The surface covered by this antibody Fv lay on a Bacterial toxin 50 domain-containing protein from Pseudomonadaceae. It ran from arginine-bearing helices across strands carrying a lysine and a phenylalanine, and out onto the neighboring loops. Every structure here, and every gain or loss in binding, was computed rather than measured.

The target, possibly one domain of the full protein: MAQQSKNSGLLQTIPKDFPEVSTKISQRQNRHTAGTQQLEERGSVGFVNSVSDAQKVLDAYHSGQVKILGKNGQGFPVVKFEGVTGTNVNLGVGITDQPTNVFVIKGTKKPSIVPTNPNWSQK

The starting Fv: VH: QITLKESGPTLVKPTQTLTLTCTVSGFSLRRVAFNWIRQPPGKALEWLGVILARGKKKYNAAFMSRLTITKDNSKNQVVLTMNNMDPVDTATYYCARLDIIEGVPDFDYWGQGTLVTVSS VL: DIQMTQSPSSLSASVGDRVTITCKASQDVLDYIAWYQQKPGKAPKLLIYDAEFTVTGVPDRFSGSGYGTDFTFTISSLQPEDIATYFCQQDYIGPITFGQGTKLEIK

A model of the two together, with the target as the first chain:
């Protein structure tokens, strides 16, 4: 029996002006997944521990189990989901291995999950 | 304001060693990965290598035997050294910052480039 | 190494035309493709990343598509300022590699 994780105990509907994102994580996720050659070749980018963790975030987004924080400068949804912890990397500000529950949902037809600043706020 | 500027000799004789310096400004306390890329006249861009923020280096295998990338954090400089230059190495050399934040290019900064001619 | 082959090598078109440039990878690169514009004497400027996304500030007439080995870059309505050479680039595996470029001219 799976134990359900909820973001601050709130369920959210996806706002009308947010992109329509597919329900399945794409192979693009490999660049942001621990243990892959694509991440190793890229280096210095944020990652999740598995494609399964990325899928959990995406599933939570579609089922209203995330806290929607806004959209980034490219219009990608930014969400908080306590059920998954990823690693944020931002070398421009000296961050190399920061735990985070905040994620960017990149893309629509071929979505991927990219960790970001745990204190992210809509600019 | 972020700037990258390549400097060094514009004419090198065959067999000599080329040293190019990329001087950066606009980020006083932060370091990112820096790439060296060249473009022979009328030909495709060629990626030479990268030095990562913590100093790890990766080189294109085609140039690996004669290529060194170093940096000096105190001078805000990234340095390319290429041994045993040949006329086929004539190209415009660029330093470039190609980082991606949140899956989006946060900035795509290139220097203006410097043409290096290798001839007798 | 992954070779990127562009087609055509040069192209002449009129203002308002739809322009299509293709790029073929020698092996699967998923959608790790970028497209650059380079004007004479200038460094390349990034227009498209991950095959389909436009950089903020790039005009809507520029678009990209593709997955795997075959990629397309399109200018929906050519403008005089679009005279440039256009390059594809892969950043999937191994050294970053670039297409040989397509020189675009206005008739």
């Amino acid at each position: 029996m799976a134990q359900q994780s909820k973001n601050s105990g709130l369920l959210q509907t996806i706002p009308k002006d947010f992109p329509e994102v597919s329900t399945k994580i794409s192979q693009r996720q490999n660049r942001h997944t621990a243990g892959t050659q694509q991440l190793e070749e890229r280096g210095s980018v944020g990652f999740v521990n598995s494609v399964s963790d990325a899928q959990k975030v995406l599933d939570a987004y579609h089922s209203g189990q995330v806290k929607i924080l806004g959209k980034n400068g490219q219009g990608f949804p930014v969400v908080k989901f306590e059920g998954v912890t990823g690693t944020n990397v931002n070398l421009g500000v000296g961050i190399t291995d920061q735990p985070t529950n905040v994620f960017v949902i990149k893309g629509t037809k071929k979505p991927s999950i990219v960790p970001t600043n745990p204190n992210w706020s809509q600019k | 304001q972020i700037t990258l500027k390549e400097s060094g000799p514009t004419l090198v004789k065959p067999t000599q060693t080329l040293t190019l310096t990329c001087t950066v400004s606009g980020f006083s306390l932060r370091r990112v990965a820096f790439n060296w890329i060249r473009q022979p006249p009328g030909k495709a861009l060629e990626w030479l290598g990268v030095i990562l923020a913590r100093g790890k280096k990766k080189y294109n295998a085609a140039f690996m035997s004669r290529l060194t990338i170093t940096k000096d954090n105190s001078k805000n400089q990234v340095v390319l050294t290429m041994n045993n230059m040949d006329p086929v190495d004539t190209a415009t050399y660029y330093c470039a910052r190609l980082d991606i934040i949140e899956g989006v290019p946060d900035f795509d900064y290139w220097g203006q480039g410097t043409l290096v001619t290798v001839s007798s | 190494d992954i070779q990127m082959t562009q087609s055509p090598s040069s192209l002449s078109a009129s203002v308002g035309d739809r322009v299509t440039i293709t790029c073929k990878a020698s092996q699967d690169v998923l959608d790790y493709i970028a497209w650059y514009q380079q004007k004479p004497g200038k460094a390349p400027k990034l227009l498209i990343y991950d095959a389909e996304f436009t950089v903020t500030g790039v005009p809507d007439r520029f678009s990209g598509s593709g997955y795997g080995t075959d990629f397309t870059f399109t200018i929906s309505s050519l403008q005089p300022e679009d005279i440039a050479t256009y390059f594809c680039q892969q950043d999937y595996i191994g050294p970053i590699t670039f297409g040989q470029g397509t020189k675009l001219e206005i008739k």

Numbering is sequential along each chain, with no antibody scheme applied, and binder residues are marked heavy or light. Each design was made from, and compared with, the best one so far, which I'll call the working design.

The heavy V104Y design showed far poorer predicted binding and was dropped. The valine, in CDR-H3, had rested against target Q74 and F76, whereas the tyrosine variant could not be placed reliably on the target. The ring may have been too large for that spot, but without a dependable structure this was only a guess.

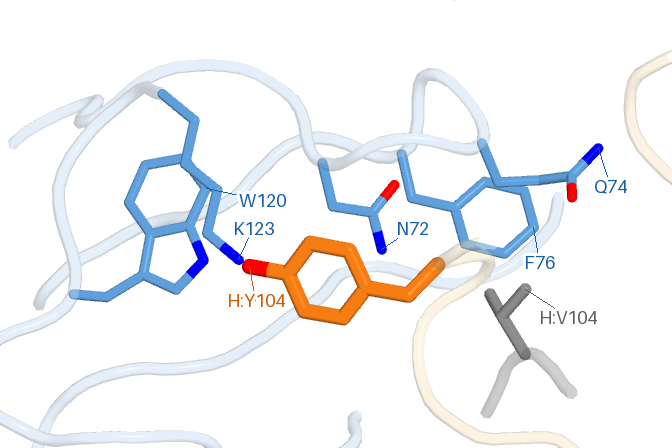
Heavy V104Y laid onto the earlier pose near target Q74 and F76, with the old side chain gray, the new one orange and target residues blue. Dashes in these pictures mark polar contacts in a single prediction; the text goes by what most predictions agree on, which may be fewer bonds.

What heavy G103W/V104N with light F53E did, basically, was reduce predicted binding. Heavy G103 had hydrogen-bonded through its backbone to target K106; the tryptophan leaned on target F76 instead, while heavy N104 only grazed target Q74. In CDR-L2, light F53 had lain against target R28, F76, K106 and G107, and the glutamate now ran along target G107 to K110, hydrogen-bonding to the backbone there. The Fv shifted, and heavy E102 lost its bonds to target N72 and W120. No single replacement could be blamed, and none was kept.

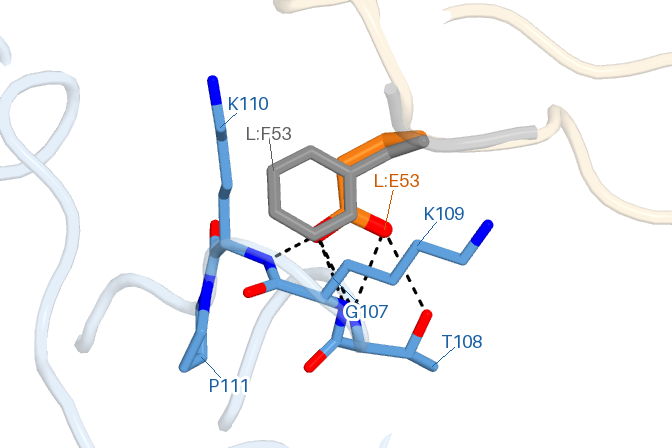
Light F53E beside target G107 to P111, with the old binder laid onto the new pose.

Set against the working design, heavy G103D with light T54R/V55F came out superior in predicted binding. Heavy D103 kept the backbone bond to target K106 and added salt bridges to target R28 and K106, a hydrogen bond to target H32 and contact with target V114. Light R54 made the same backbone bond to target Q74 as the threonine had, and light position 55 had no consistent contact before or after. Elsewhere, the backbone of light G94 gained a bond to target E41. A carboxylate placed among basic side chains seemed the likeliest cause, though it was not tested alone here. All three replacements were carried forward.

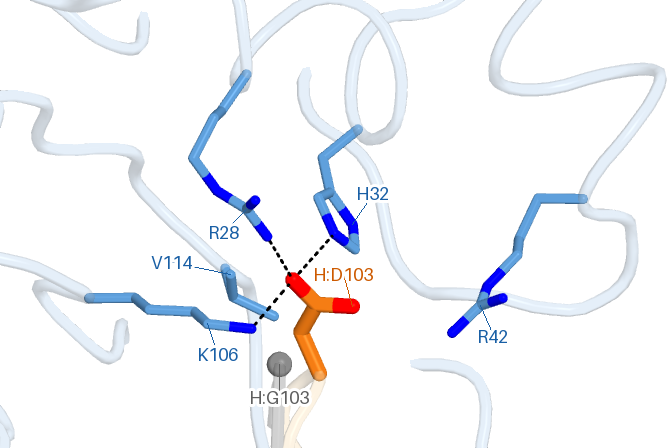
Heavy G103D among target R28, H32, R42, K106 and V114.

The design with heavy R54N/P105F and light F53L showed better predicted binding and became the working design. Heavy P105 had made no lasting contact, but the phenylalanine lay against target R42 and V45, plausibly because a ring can cover both a valine and the aliphatic stem of an arginine. Light L53 retained the contact with target F76, and heavy position 54, in CDR-H2, went from brushing target S44 to brushing target L91. As the Fv resettled, heavy E102 left target V104 and T116 for the backbone of target G73, and light D31 gained a salt bridge to target R31. The credit belonged to the set as a whole.

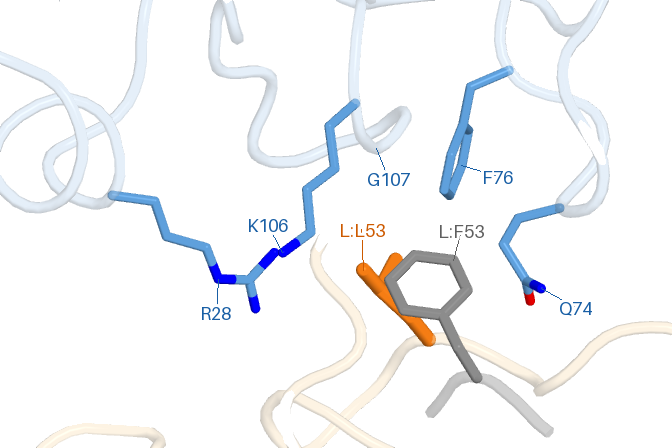
Light F53L with target R28, Q74, F76, K106 and G107.

The effect of heavy L52W/E102R with light E52D was to cut predicted binding sharply, so the set was discarded. Heavy W52 reached target E41 and R42, where the leucine had held nothing. Heavy R102, however, only skimmed target Q74, giving up the glutamate's hydrogen bonds to target G73 and Q74. Light D52 paired with target K110 in place of R28. The binder moved, and the salt bridges from heavy D103 to target R42 and from light D31 to target R31 disappeared. Adding positive charge against so basic a surface may have contributed.

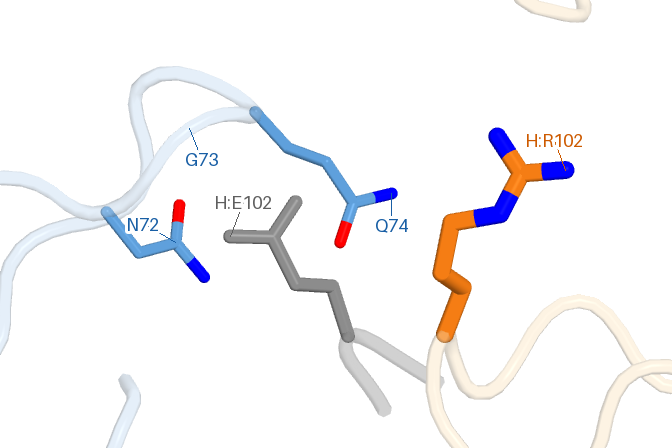
Heavy E102R next to target N72, G73 and Q74.

When heavy D103Q was compared with the working design, its predicted binding proved far inferior. The aspartate had been bridging target R42 and K106 and hydrogen-bonding to target H32. Glutamine kept the backbone bond to target K106, but its neutral side chain went to target N72, V104 and V114. Because this replacement came alone, it was good evidence that those new contacts could not stand in for the aspartate's, and heavy D103 stayed.

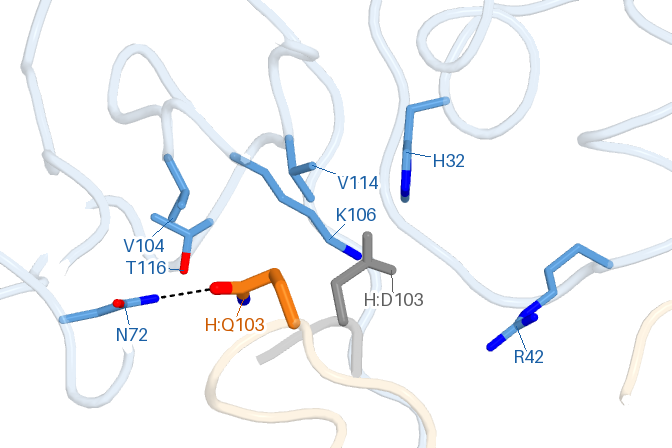
Heavy D103Q surrounded by target H32, R42, N72, V104, K106 and V114.

The heavy I100P design showed better predicted binding and was adopted. Neither isoleucine nor proline touched the target consistently, so the contacts did not explain the gain. Proline restricts the backbone and might have helped hold CDR-H3 in a useful shape.

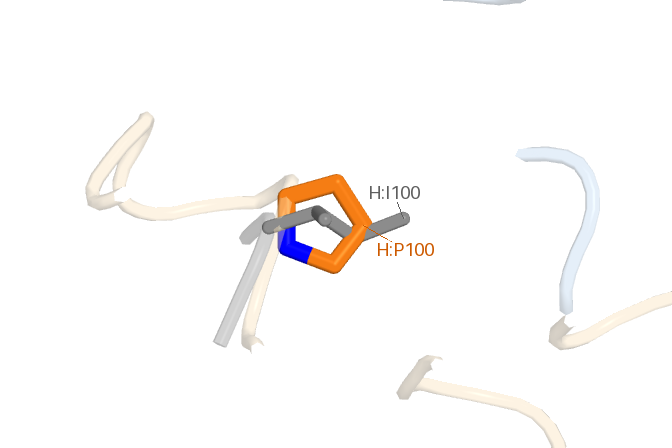
Heavy I100P, with no target residue near enough to be drawn.

What light F55Q did was lower predicted binding by a wide margin. In the working design, this CDR-L2 phenylalanine had come to rest against target Q74. Glutamine hydrogen-bonded to that residue instead, and neighboring light T56 stopped packing against it. New hydrogen bonds from heavy E102 to target N72 and from light Y49 to target Q74 did not compensate, which suggested that the ring's broad contact was worth more than extra polar pairings. The phenylalanine was retained.

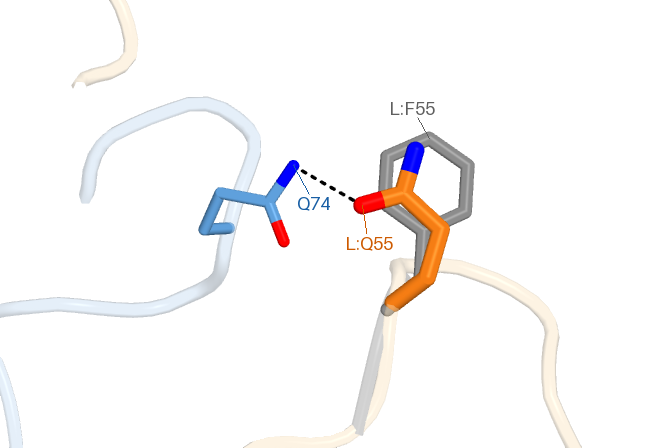
Light F55Q beside target Q74.

Weighed against the working design, heavy E102N/D103W with light L53F was predicted to be much the weaker binder and was set aside. Heavy N102 lost the bond to the backbone of target G73. Heavy W103 sat on target V45, abandoning target H32, R42 and K106. Light position 53 was marginal either way, ending up just within reach of target T108. The Fv also moved, breaking the salt bridge from light D31 and the hydrogen bond from light Y32 to target R31. Losing the aspartate probably accounted for much of the drop.

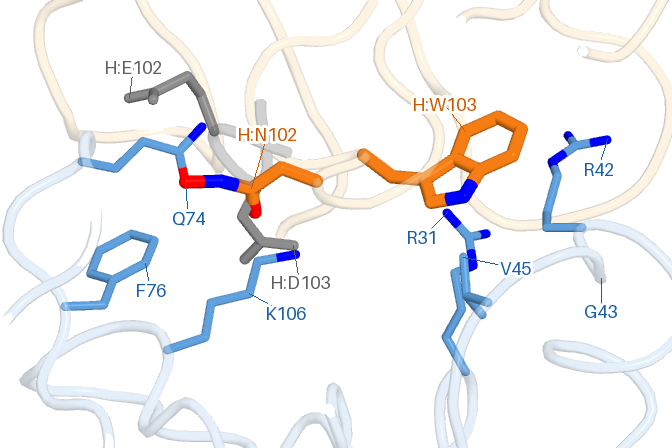
Heavy E102N/D103W near target R42, V45, Q74 and K106, with the old binder laid onto the new pose.

The design combining heavy V104Q with light D31W/Y32D showed much poorer computed binding and was not kept. Heavy Q104 stayed on target Q74 and added a hydrogen bond. In CDR-L1, light W31 lay across target Q27, R28 and R31 but could not reproduce the aspartate's salt bridges to those arginines. Light D32 formed a salt bridge to target R31, in place of the tyrosine's packing and hydrogen bond. Heavy D103 also lost its backbone bond and packing with target K106. Moving the acid along by one residue apparently did not make up for these losses.

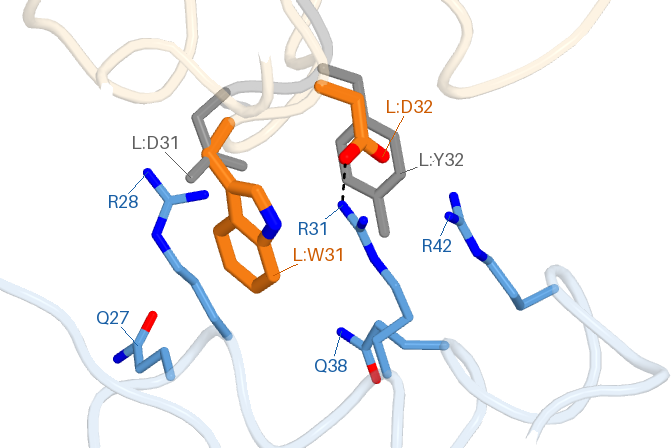
Light D31W/Y32D facing target Q27, R28, R31, Q38 and R42.

Heavy I101E, put simply, reduced predicted binding a great deal. The isoleucine had nestled against target N90, which the glutamate hardly reached. Heavy D103 lost its salt bridge to target R42, and light E52 its packing against target R28. Extra negative charge was thus no automatic benefit: this position seemed to need a nonpolar side chain, perhaps partly to position the rest of the loop. The isoleucine remained.

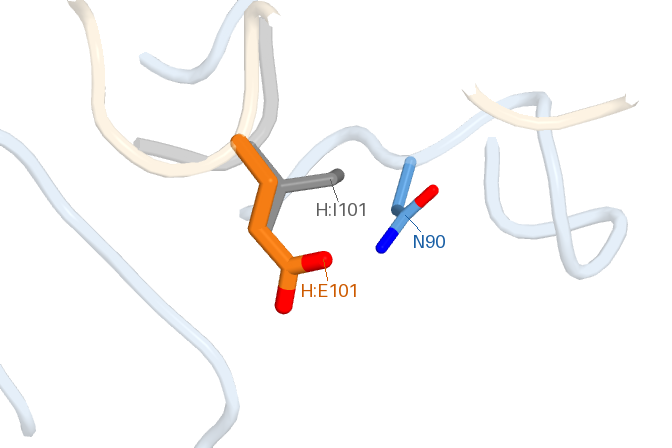
Heavy I101E next to target N90.

Heavy E102L/D103W with light D31K was set against the working design, and its modelled binding was far inferior. The original acids had engaged target G73 (heavy E102), target H32, R42 and K106 (heavy D103), and target R28 and R31 (light D31). No trustworthy bound arrangement emerged, so there were no new contacts to interpret. Removing those acids and putting a lysine opposite arginines was plausibly a poor electrostatic match, and the design was dropped.

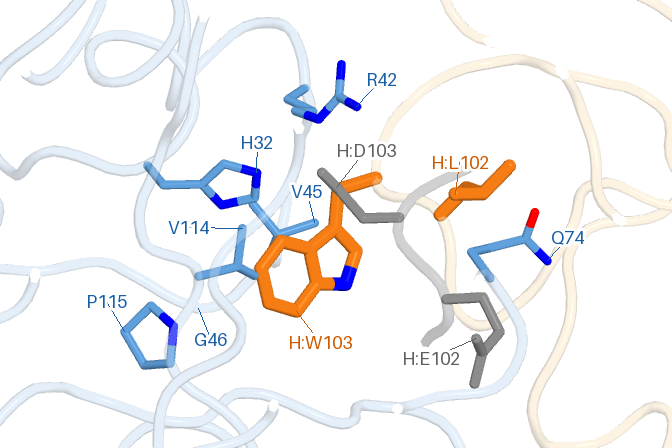
Heavy E102L/D103W laid onto the earlier pose, near target H32, R42, V45, Q74 and V114.

The design with heavy I101L/D103E and light Y32S showed far poorer predicted binding and was discarded. Heavy L101 still lay against target N90. Heavy E103 kept the bonds to target H32 and, through its backbone, to target K106, yet it made neither of the aspartate's salt bridges. Light S32 hydrogen-bonded to target R31 without the tyrosine's packing. Contacts from heavy E102 and light T56 to target G73, and from light F55 to target Q74, also vanished. Glutamate's extra methylene may have misplaced the charge, although the missing tyrosine ring could have mattered too.

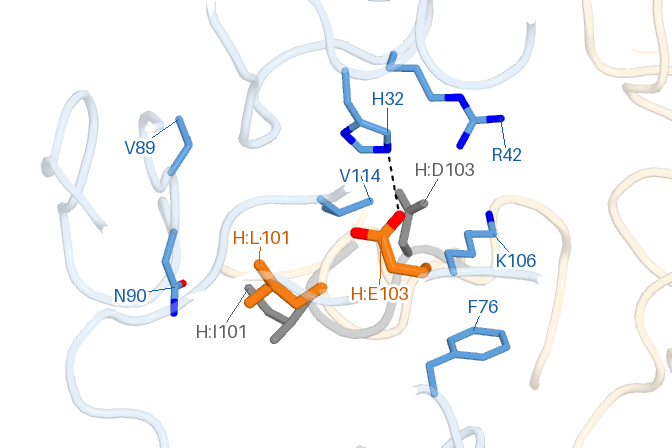
Heavy I101L/D103E with target H32, R42, N90, K106 and V114.

What heavy D103S did was greatly weaken predicted binding, and it was not adopted. Serine preserved the backbone bond and packing with target K106 but lost the salt bridges to target R42 and K106 and the hydrogen bond to target H32. A new salt bridge from light D50 to target R28 did not rescue it. A small polar side chain was evidently not enough without the charge.

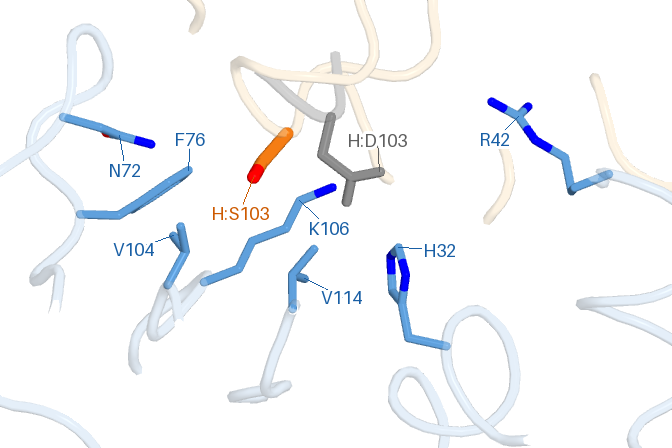
Heavy D103S among target H32, R42, K106 and V114.

The best design overall was therefore the one reached with heavy I100P, carrying heavy R54N/I100P/G103D/P105F and light F53L/T54R/V55F. It was predicted to bind far better than the starting Fv, and its interface was modelled with confidence.

Its sequence: VH: QITLKESGPTLVKPTQTLTLTCTVSGFSLRRVAFNWIRQPPGKALEWLGVILANGKKKYNAAFMSRLTITKDNSKNQVVLTMNNMDPVDTATYYCARLDPIEDVFDFDYWGQGTLVTVSS VL: DIQMTQSPSSLSASVGDRVTITCKASQDVLDYIAWYQQKPGKAPKLLIYDAELRFTGVPDRFSGSGYGTDFTFTISSLQPEDIATYFCQQDYIGPITFGQGTKLEIK

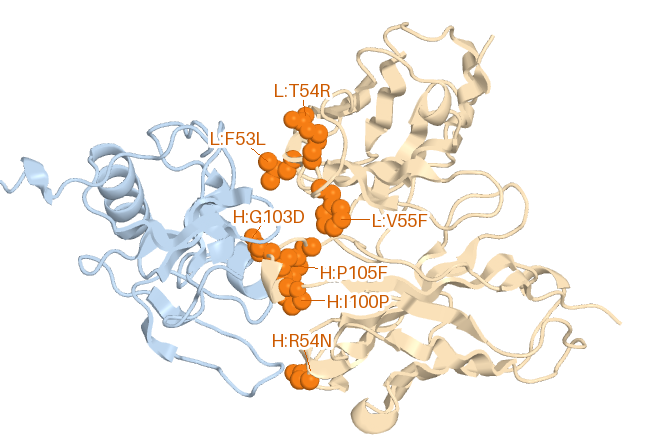
The whole final complex, with the target pale blue, the binder pale orange and the side chains that differ from the start as orange spheres.

Taken together, the predictions favored precisely placed acids against this target's basic residues. The clearest case was aspartate at heavy 103, meeting target H32, R42 and K106. Glutamine and serine each did far worse on their own, and glutamate and tryptophan appeared only in losing combinations. Light D31, D50 and E52 between them paired with target R28, R31 and K106, while heavy E102 held the backbone of target G73.

Around those charges, the models favored nonpolar or aromatic contact: heavy I101 on target N90, compact heavy V104 and light F55 on target Q74, heavy F105 on target R42 and V45, and light Y32 on target R31, though the last two were never varied alone. Light T56 added hydrogen bonds to target G73 and Q74, and proline at heavy 100 helped without any steady contact. The things to avoid, by these predictions, were tyrosine at heavy 104, an acid at heavy 101, trading the ring at light 55 for a polar side chain, and removing or reversing the charges that faced the target's arginines and K106.